Target, a predicted sensory transduction regulatory protein from Leptospira (possibly a single domain of it): MKDILIVEDNAIVAIHLRMFLEINGYKVVGKFAKGLEAISFIESRIPDLILMDIMLDDEINGIDIVRMIRAFTQVPVIFMSALTDQETFDQLEKLSNIKLAKKPFVEDTLLQMIQSVTNS

Starting binder, a 79-residue minibinder: DEEEELEKELFELVDKAIELARNKIKKNGKGSKKYFDELKKPLVRFIEELVDEGGADDEIKRKLLKYLYEKMEKILEEN

In silico complex, binder last:
Amino acid sequence: MKDILIVEDNAIVAIHLRMFLEINGYKVVGKFAKGLEAISFIESRIPDLILMDIMLDDEINGIDIVRMIRAFTQVPVIFMSALTDQETFDQLEKLSNIKLAKKPFVEDTLLQMIQSVTNS
Amino acid sequence: DEEEELEKELFELVDKAIELARNKIKKNGKGSKKYFDELKKPLVRFIEELVDEGGADDEIKRKLLKYLYEKMEKILEEN
């Protein structure tokens, strides 16, 4: 069973994602709306995968969080975004071990992406 | 009123979640009661989290759980 962390500031979206992952056999080890709380959790326990919203209602966004955790882990990250401009793609290109899932999700596409990064 | 709108929204979210479970059962091809019981756990948690987040009372929670159990029983009978 793979351990997944969710970082998403919309509570309804996070609740739905947790249910969706659990129906599909994954364990959700945490749900965080705030970036610094998420970083503290990851420092204490590295999950098998992070689902990370790029846009957070916080001083730091999802890209900032990944930049910070890359100091101590290469845990795979799937970023979630509704729209992605060239500047965002350029920032993502500089990060290691990441993938991008566009919102709204096609469920089978998201599951395939999760399987591809968690089956090593 | 606001309570009726909240209840309607929660039922719509729960309906969508039940459809995800139905689709998972169809794709898996398993009709075992154990598999159904394992799928109910995340759906019950989903209802509990939605009720807490929305500030809904225990009466709405009870209605949603009853609806979930009735729908899951129908899905079990279909498979």
């Amino acid at each position: 069973m793979k351990d997944i962390l969710i970082v998403e500031d919309n509570a309804i979206v996070a609740i739905h994602l947790r249910m969706f992952l659990e129906i599909n056999g994954y364990k959700v080890v945490g749900k965080f709306a705030k970036g610094l709380e998420a970083i503290s959790f990851i420092e204490s326990r590295i999950p098998d995968l992070i689902l990370m919203d790029i846009m957070l209602d916080d001083e730091i966004n999802g890209i900032d969080i990944v930049r910070m955790i890359r100091a101590f882990t290469q845990v795979p990250v799937i970023f979630m975004s509704a729209l992605t401009d060239q500047e965002t793609f350029d920032q993502l290109e500089k990060l290691s071990n990441i993938k991008l899932a566009k919102k709204p999700f096609v469920e089978d596409t998201l599951l395939q992406m999760i399987q591809s990064v968690t089956n090593s | 009123d606001e309570e009726e709108e909240l209840e309607k929204e929660l039922f719509e979210l729960v309906d969508k979640a039940i459809e995800l479970a139905r689709n998972k059962i169809k794709k898996n091809g398993k009709g075992s009661k154990k598999y159904f019981d394992e799928l109910k756990k995340p759906l019950v948690r989903f209802i509990e989290e939605l009720v807490d987040e929305g500030g809904a009372d225990d009466e709405i929670k009870r209605k949603l759980l009853k609806y979930l159990y009735e729908k899951m029983e129908k899905i079990l009978e279909e498979n």

The site was largely one target helix, exposing hydrophobic Ile15, Met19 and Ile23 alongside His16 and charged Arg18 and Glu22. Target Lys31 and Glu107 lay nearby, and two binder helices covered this surface. All structures, and all verdicts on whether binding rose, fell or held, came from computation rather than experiment. Each mutant was built on and compared with the incumbent, the best design so far, and every substitution was in the binder.

## Mutant 1

Ala21Met, Arg45Lys and Glu49Ser came first. Ala21 had grazed target Ile23. Arg45 had formed a salt bridge with target Glu22 near like-charged Arg18, while Glu49 had touched target Ile15 and paired with Arg18 and Lys31.

Predicted binding was sharply reduced, and no reliable complex emerged. Serine cannot form salt bridges, which may have contributed.

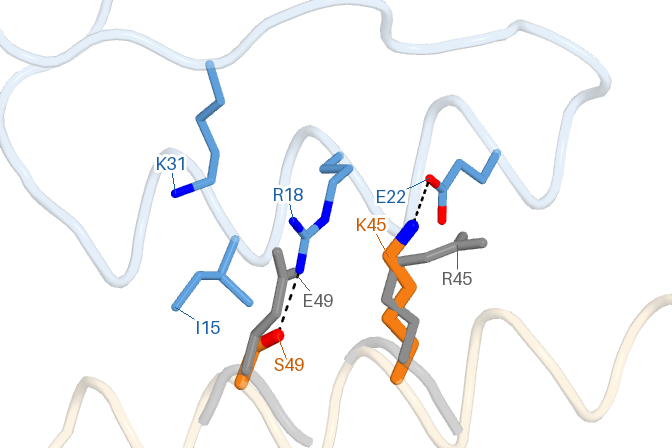
Arg45Lys and Glu49Ser near target Ile15, Arg18, Glu22 and Lys31, with old side chains gray, new ones orange and target residues blue. These views use one predicted model apiece and draw its polar contacts as dashes; the text counts only contacts that most of the models share.

## Mutant 2

This mutant combined Leu20Ile, Phe46Leu and Glu53Lys. On the target, Leu20 had contacted Met19 and Glu107; Phe46 had covered Ile15, His16 and Met19; and Glu53 had touched Ala11 and Ile15.

It ranked far worse. Ile20 traded target Met19 for Phe20 and Ile23, Leu46 lost target His16, and Lys53 lost target Ile15. Thinner coverage of the target helix was a plausible cause.

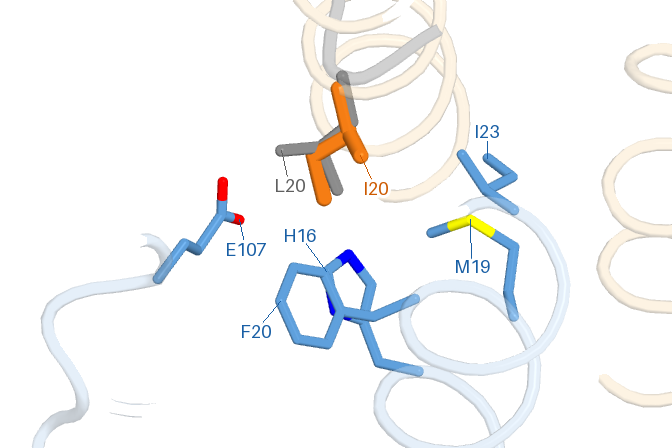
Leu20Ile near target Met19, Phe20, Ile23 and Glu107.

## Mutant 3

Leu13His altered a residue that had only brushed target Ile12, while Arg45Gln and Glu49Tyr replaced the partners of target Glu22, Arg18 and Lys31.

The result was a predicted loss. His13 hydrogen-bonded to target His16 and Tyr49 lay against target Ile15 and Arg18, but Gln45 scarcely reached target Glu22. Binder Lys24 and Leu43 also left target Ile23. The new contacts apparently could not offset the lost packing and salt bridges.

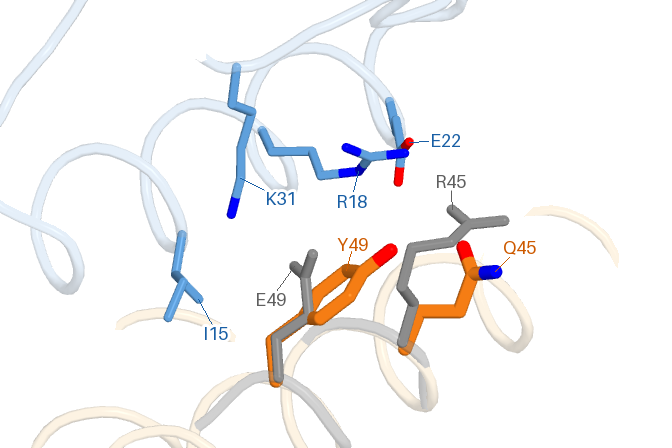
Glu49Tyr and Arg45Gln near target Ile15, Arg18, Glu22 and Lys31.

## Mutant 4

Next came Leu20Glu, Pro42Lys and Arg45Trp. Leu20 had touched target Met19 and Glu107, Pro42 target Glu22 and Ile23, and Arg45 target Arg18 and Glu22.

Predicted binding fell steeply. Glu20 hydrogen-bonded to target Asn24 but sat near negative Glu107, Lys42 lost target Ile23, and Trp45 found no lasting partner. Charge repulsion and the missing salt bridge to Glu22 probably both hurt.

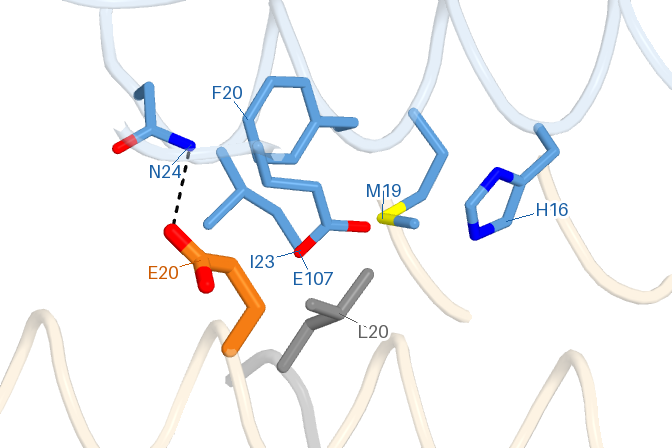
Leu20Glu near target Met19, Ile23, Asn24 and Glu107.

## Mutant 5

Leu20Ile was paired with Leu43Tyr. Both leucines had rested against target Met19, with Leu20 also reaching Glu107 and Leu43 reaching Ile23.

The pair ranked far worse and could not be placed reliably on the target. Tyrosine may have been too bulky for the space beside target Met19 and Ile23.

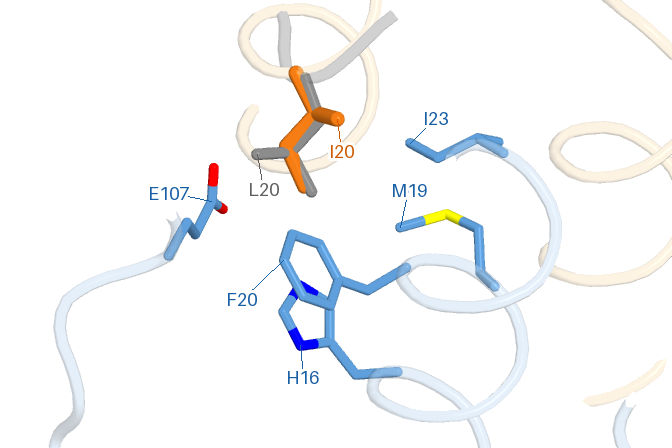
Leu20Ile near target His16, Met19, Phe20 and Ile23.

## Mutant 6

Leu43Tyr, Glu49Ala and Leu50Val all lay in the second binder helix. Leu43 had contacted target Met19 and Ile23; the other two had shared target Ile15, with Glu49 also bridging to Arg18 and Lys31.

A large predicted loss followed, with no dependable binding mode. Shorter side chains may have uncovered target Ile15, although Leu43Tyr was again a suspect.

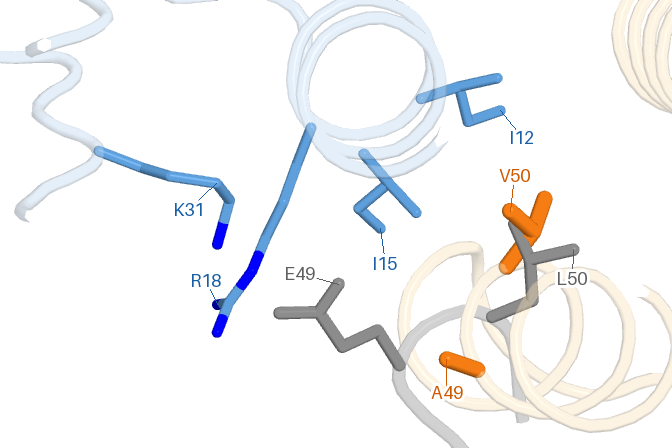
Glu49Ala and Leu50Val near target Ile12, Ile15, Arg18 and Lys31.

## Mutant 7

Here the substitutions were Lys24Arg, Leu39Phe and Glu53Met. Lys24 and Leu39 had touched target Ile23, Lys24 had hydrogen-bonded to target Asn24, and Glu53 had met target Ala11 and Ile15.

The mutant ranked far below the incumbent. Arg24 added a hydrogen bond to the backbone of target Ile23, Phe39 kept its Ile23 contact, and Met53 gained target Ile12. Binder Glu49 lost target Lys31 and binder Leu50 lost target Ile15, but the contacts hardly explained so large a drop.

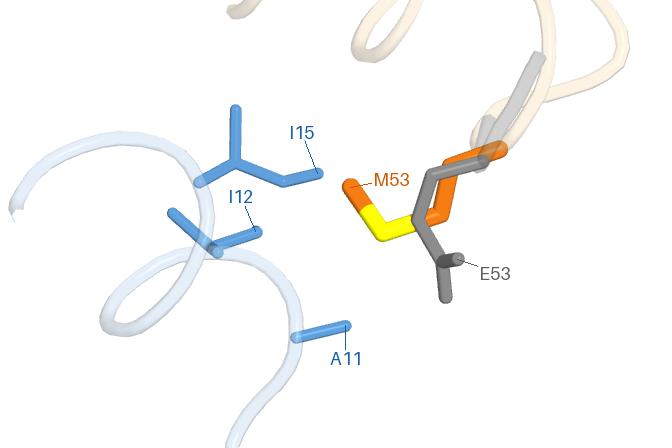
Glu53Met near target Ala11, Ile12 and Ile15.

## Mutant 8

Pro42Glu changed a residue lying against target Glu22 and Ile23, and Leu50Met changed one against target Ile15.

Predicted binding was greatly reduced, and the binder's placement became uncertain. A glutamate facing target Glu22 would be expected to repel it.

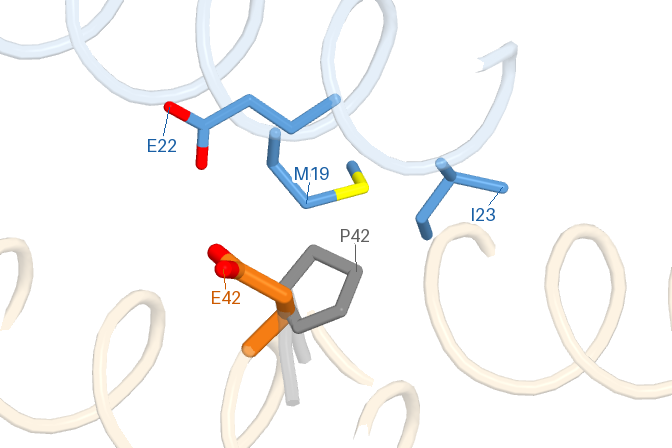
Pro42Glu near target Met19, Glu22 and Ile23.

## Mutant 9

Ala17Val, Pro42Phe and Phe46Ala redistributed bulk. Ala17 had touched target Met19, Pro42 target Glu22 and Ile23, and Phe46 target Ile15, His16 and Met19.

This combination ranked much worse, without a trustworthy complex. Removing the ring at 46 probably left a hollow, while the enlarged residues may have crowded the interface.

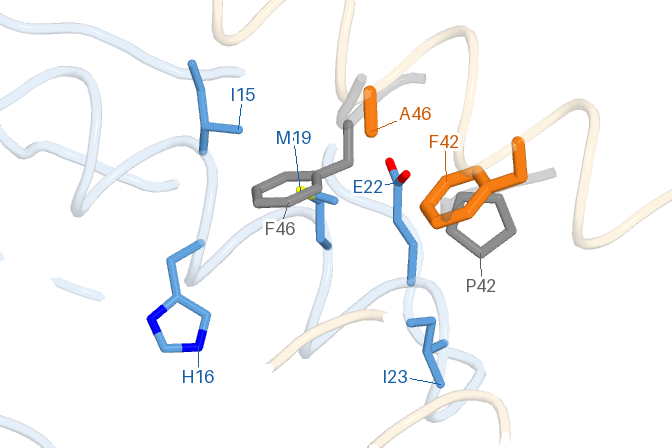
Pro42Phe and Phe46Ala near target Ile15, His16, Met19, Glu22 and Ile23.

## Mutant 10

Leu43Arg and Arg45Lys replaced, respectively, a hydrophobic contact with target Met19 and Ile23 and the partner of target Glu22.

The predicted loss was large, and no convincing arrangement was found. Lysine preserved the charge at 45, so burying arginine against hydrophobic residues seemed the likelier problem.

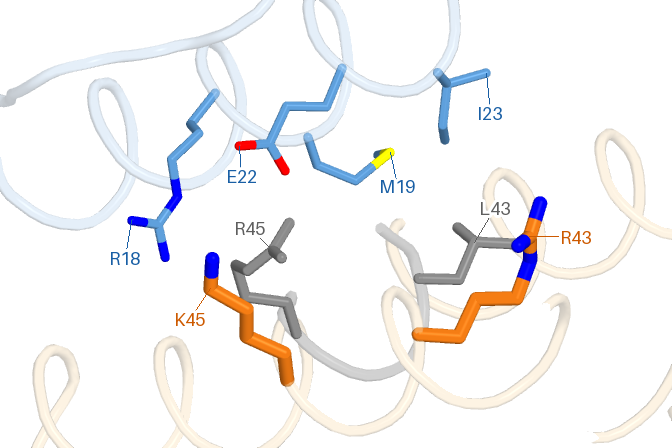
Arg45Lys and Leu43Arg near target Arg18, Met19, Glu22 and Ile23.

## Mutant 11

Ala17Gly accompanied Pro42Ile. Ala17 had leaned on target Met19, and Pro42 on target Glu22 and Ile23.

Predicted binding was improved, and this mutant became the incumbent. Ile42 kept proline's partners and added target Met19. Gly17 only skimmed the target, while binder Leu20 now met target Phe20 and Ile23. Salt bridges from binder Lys27 to target Asp108 and binder Glu49 to target Lys31 disappeared. Better hydrophobic fit presumably outweighed them, though neither substitution could be credited alone.

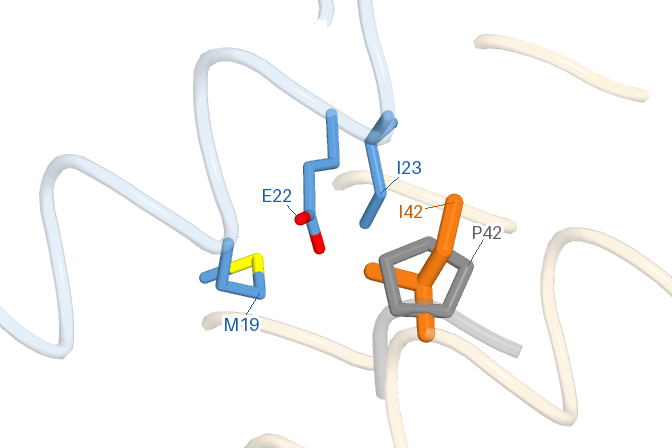
Pro42Ile near target Met19, Glu22 and Ile23.

## Mutant 12

Leu20Val, Asn23Lys and Phe46Tyr were added to the new incumbent. Leu20 had touched target Phe20 and Ile23, Asn23 had lacked a stable partner, and Phe46 had covered target Ile15, His16 and Met19.

The mutant ranked better, and all three were carried forward. Val20 touched target Met19 as well as Phe20 and Ile23, and Lys23 formed a salt bridge with target Glu107. Tyr46 retained the ring's contacts and hydrogen-bonded to target His16. Binder Leu13 also settled against target Ile12. Adding polar partners while preserving packing probably helped.

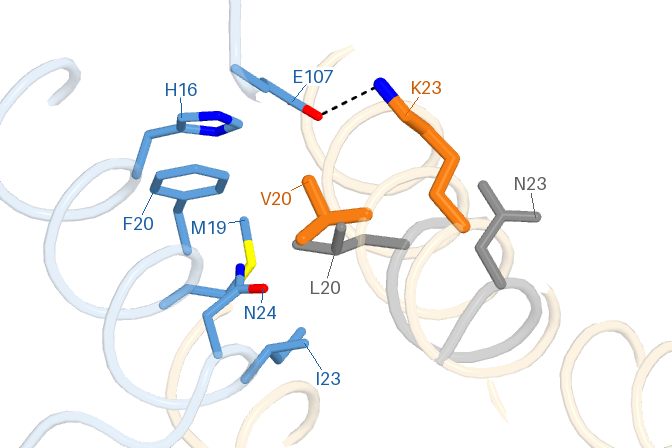
Leu20Val and Asn23Lys near target Met19, Phe20, Ile23 and Glu107.

## Mutant 13

Tyr46Met, Glu49Asn and Leu50Tyr changed residues that had all touched target Ile15. Tyr46 had also engaged target His16 and Met19, and Glu49 target Arg18.

Predicted binding dropped heavily, leaving the complex poorly defined. Methionine lacked the ring and hydroxyl, and asparagine the charge, so both losses may have mattered.

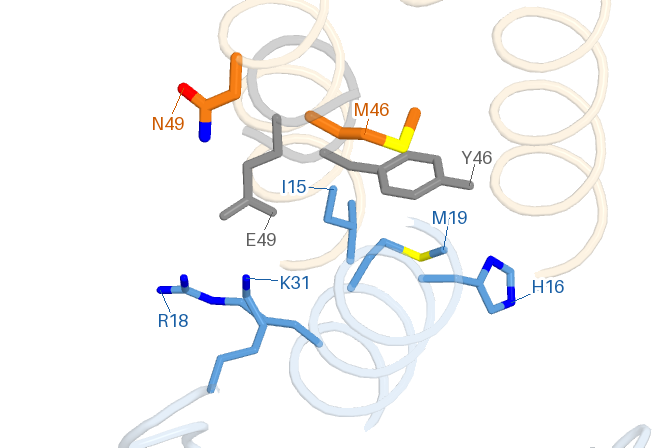
Tyr46Met and Glu49Asn, overlaid on the earlier design's pose, near target Ile15, His16, Arg18 and Met19.

## Mutant 14

Ala21Trp, Leu43Tyr and Tyr46Met were tested together. Ala21 had lightly touched target Ile23, Leu43 had met target Met19 and Ile23, and Tyr46 had spanned target Ile15, His16 and Met19.

The ranking was far worse, with no credible placement. Large rings near target Ile23 may have held the helices apart, compounding the loss of Tyr46.

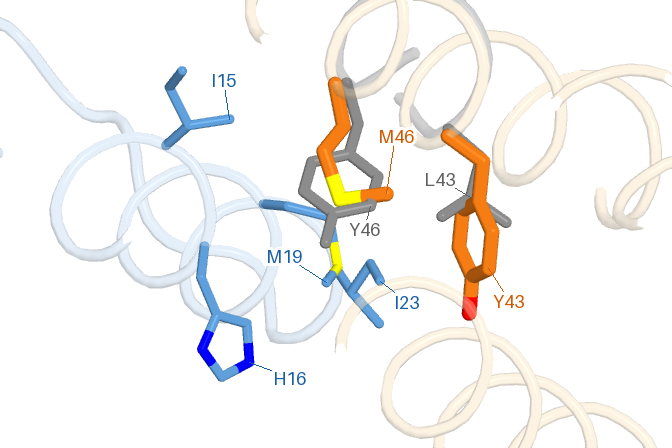
Tyr46Met and Leu43Tyr near target Ile15, His16, Met19 and Ile23.

## Mutant 15

Glu49Lys and Leu50Lys replaced neighbours that had contacted target Ile15, with Glu49 also paired to target Arg18.

A severe predicted loss resulted, and the binding mode was unresolved. Lysines here would be expected to repel target Arg18 and suit hydrophobic Ile15 poorly.

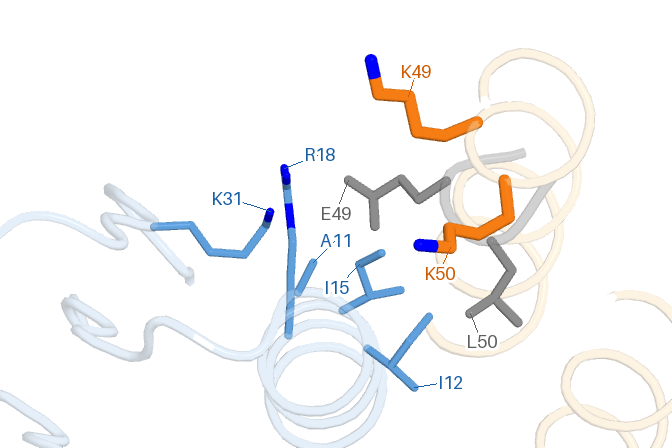
Glu49Lys and Leu50Lys, overlaid on the earlier design's pose, near target Ile15, Arg18 and Lys31.

## Mutant 16

Arg45Tyr and Glu49Trp put aromatic rings in place of the salt-bridge partners of target Glu22 and Arg18, respectively.

Predicted binding was much reduced. Trp49 lay against target Ile15 and Arg18, but Tyr45 made no persistent contact, and binder Lys23 lost target Glu107. As in mutant 3, aromatic packing seemed a poor replacement for charge pairing.

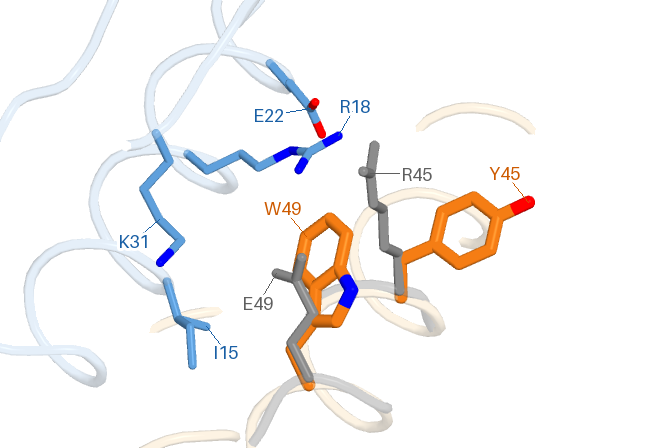
Glu49Trp and Arg45Tyr near target Ile15, Arg18, Glu22 and Lys31.

## Mutant 17

This mutant carried Gly17His, Leu43Lys and Arg45Glu. Gly17 had grazed target Met19 and Ile23, Leu43 had pressed against both, and Arg45 had paired with target Glu22.

It ranked far worse and yielded no reliable structure of the complex. Crowding at 17, buried charge at 43 and repulsion from target Glu22 were all plausible causes.

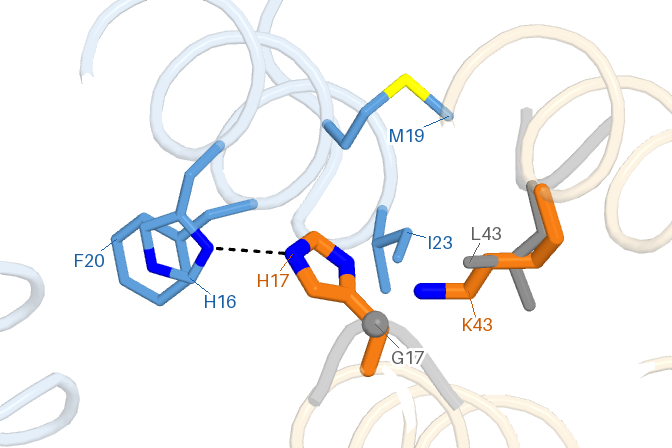
Gly17His and Leu43Lys near target His16, Met19, Phe20 and Ile23.

## What the predictions favored

Mutant 12 was the best design overall, carrying Ala17Gly, Leu20Val, Asn23Lys, Pro42Ile and Phe46Tyr. It ranked better than the start, with a confidently modelled interface.

Final binder: DEEEELEKELFELVDKGIEVARKKIKKNGKGSKKYFDELKKILVRYIEELVDEGGADDEIKRKLLKYLYEKMEKILEEN

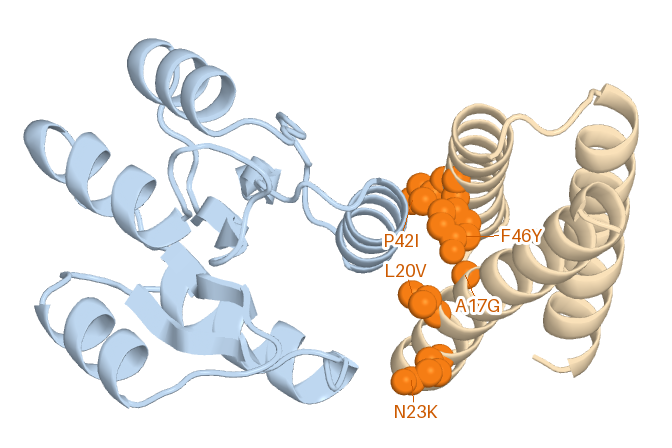
The whole final complex, with the target pale blue, the binder pale orange and side chains that differ from the start as orange spheres.

Because substitutions always came in groups, single-position preferences remained inferences. The predictions favored medium-sized aliphatic side chains over the target's hydrophobic stripe: binder Val20, Ile42 and Leu43 around target Met19 and Ile23, and binder Leu50 on target Ile15. They favored a tiny residue at binder position 17 and an aromatic ring at 46, preferably tyrosine, which could hydrogen-bond to target His16. Complementary charges lined the edges, with binder Arg45 facing target Glu22, binder Glu49 facing target Arg18, and binder Lys23 facing target Glu107.

The changes to avoid, judging by the predicted losses, were added bulk at binder positions 17 and 21, charged or aromatic residues at 42, 43 and 50, removal of the ring at 46, an acid at 20, and loss of the charge pairs at 45 and 49.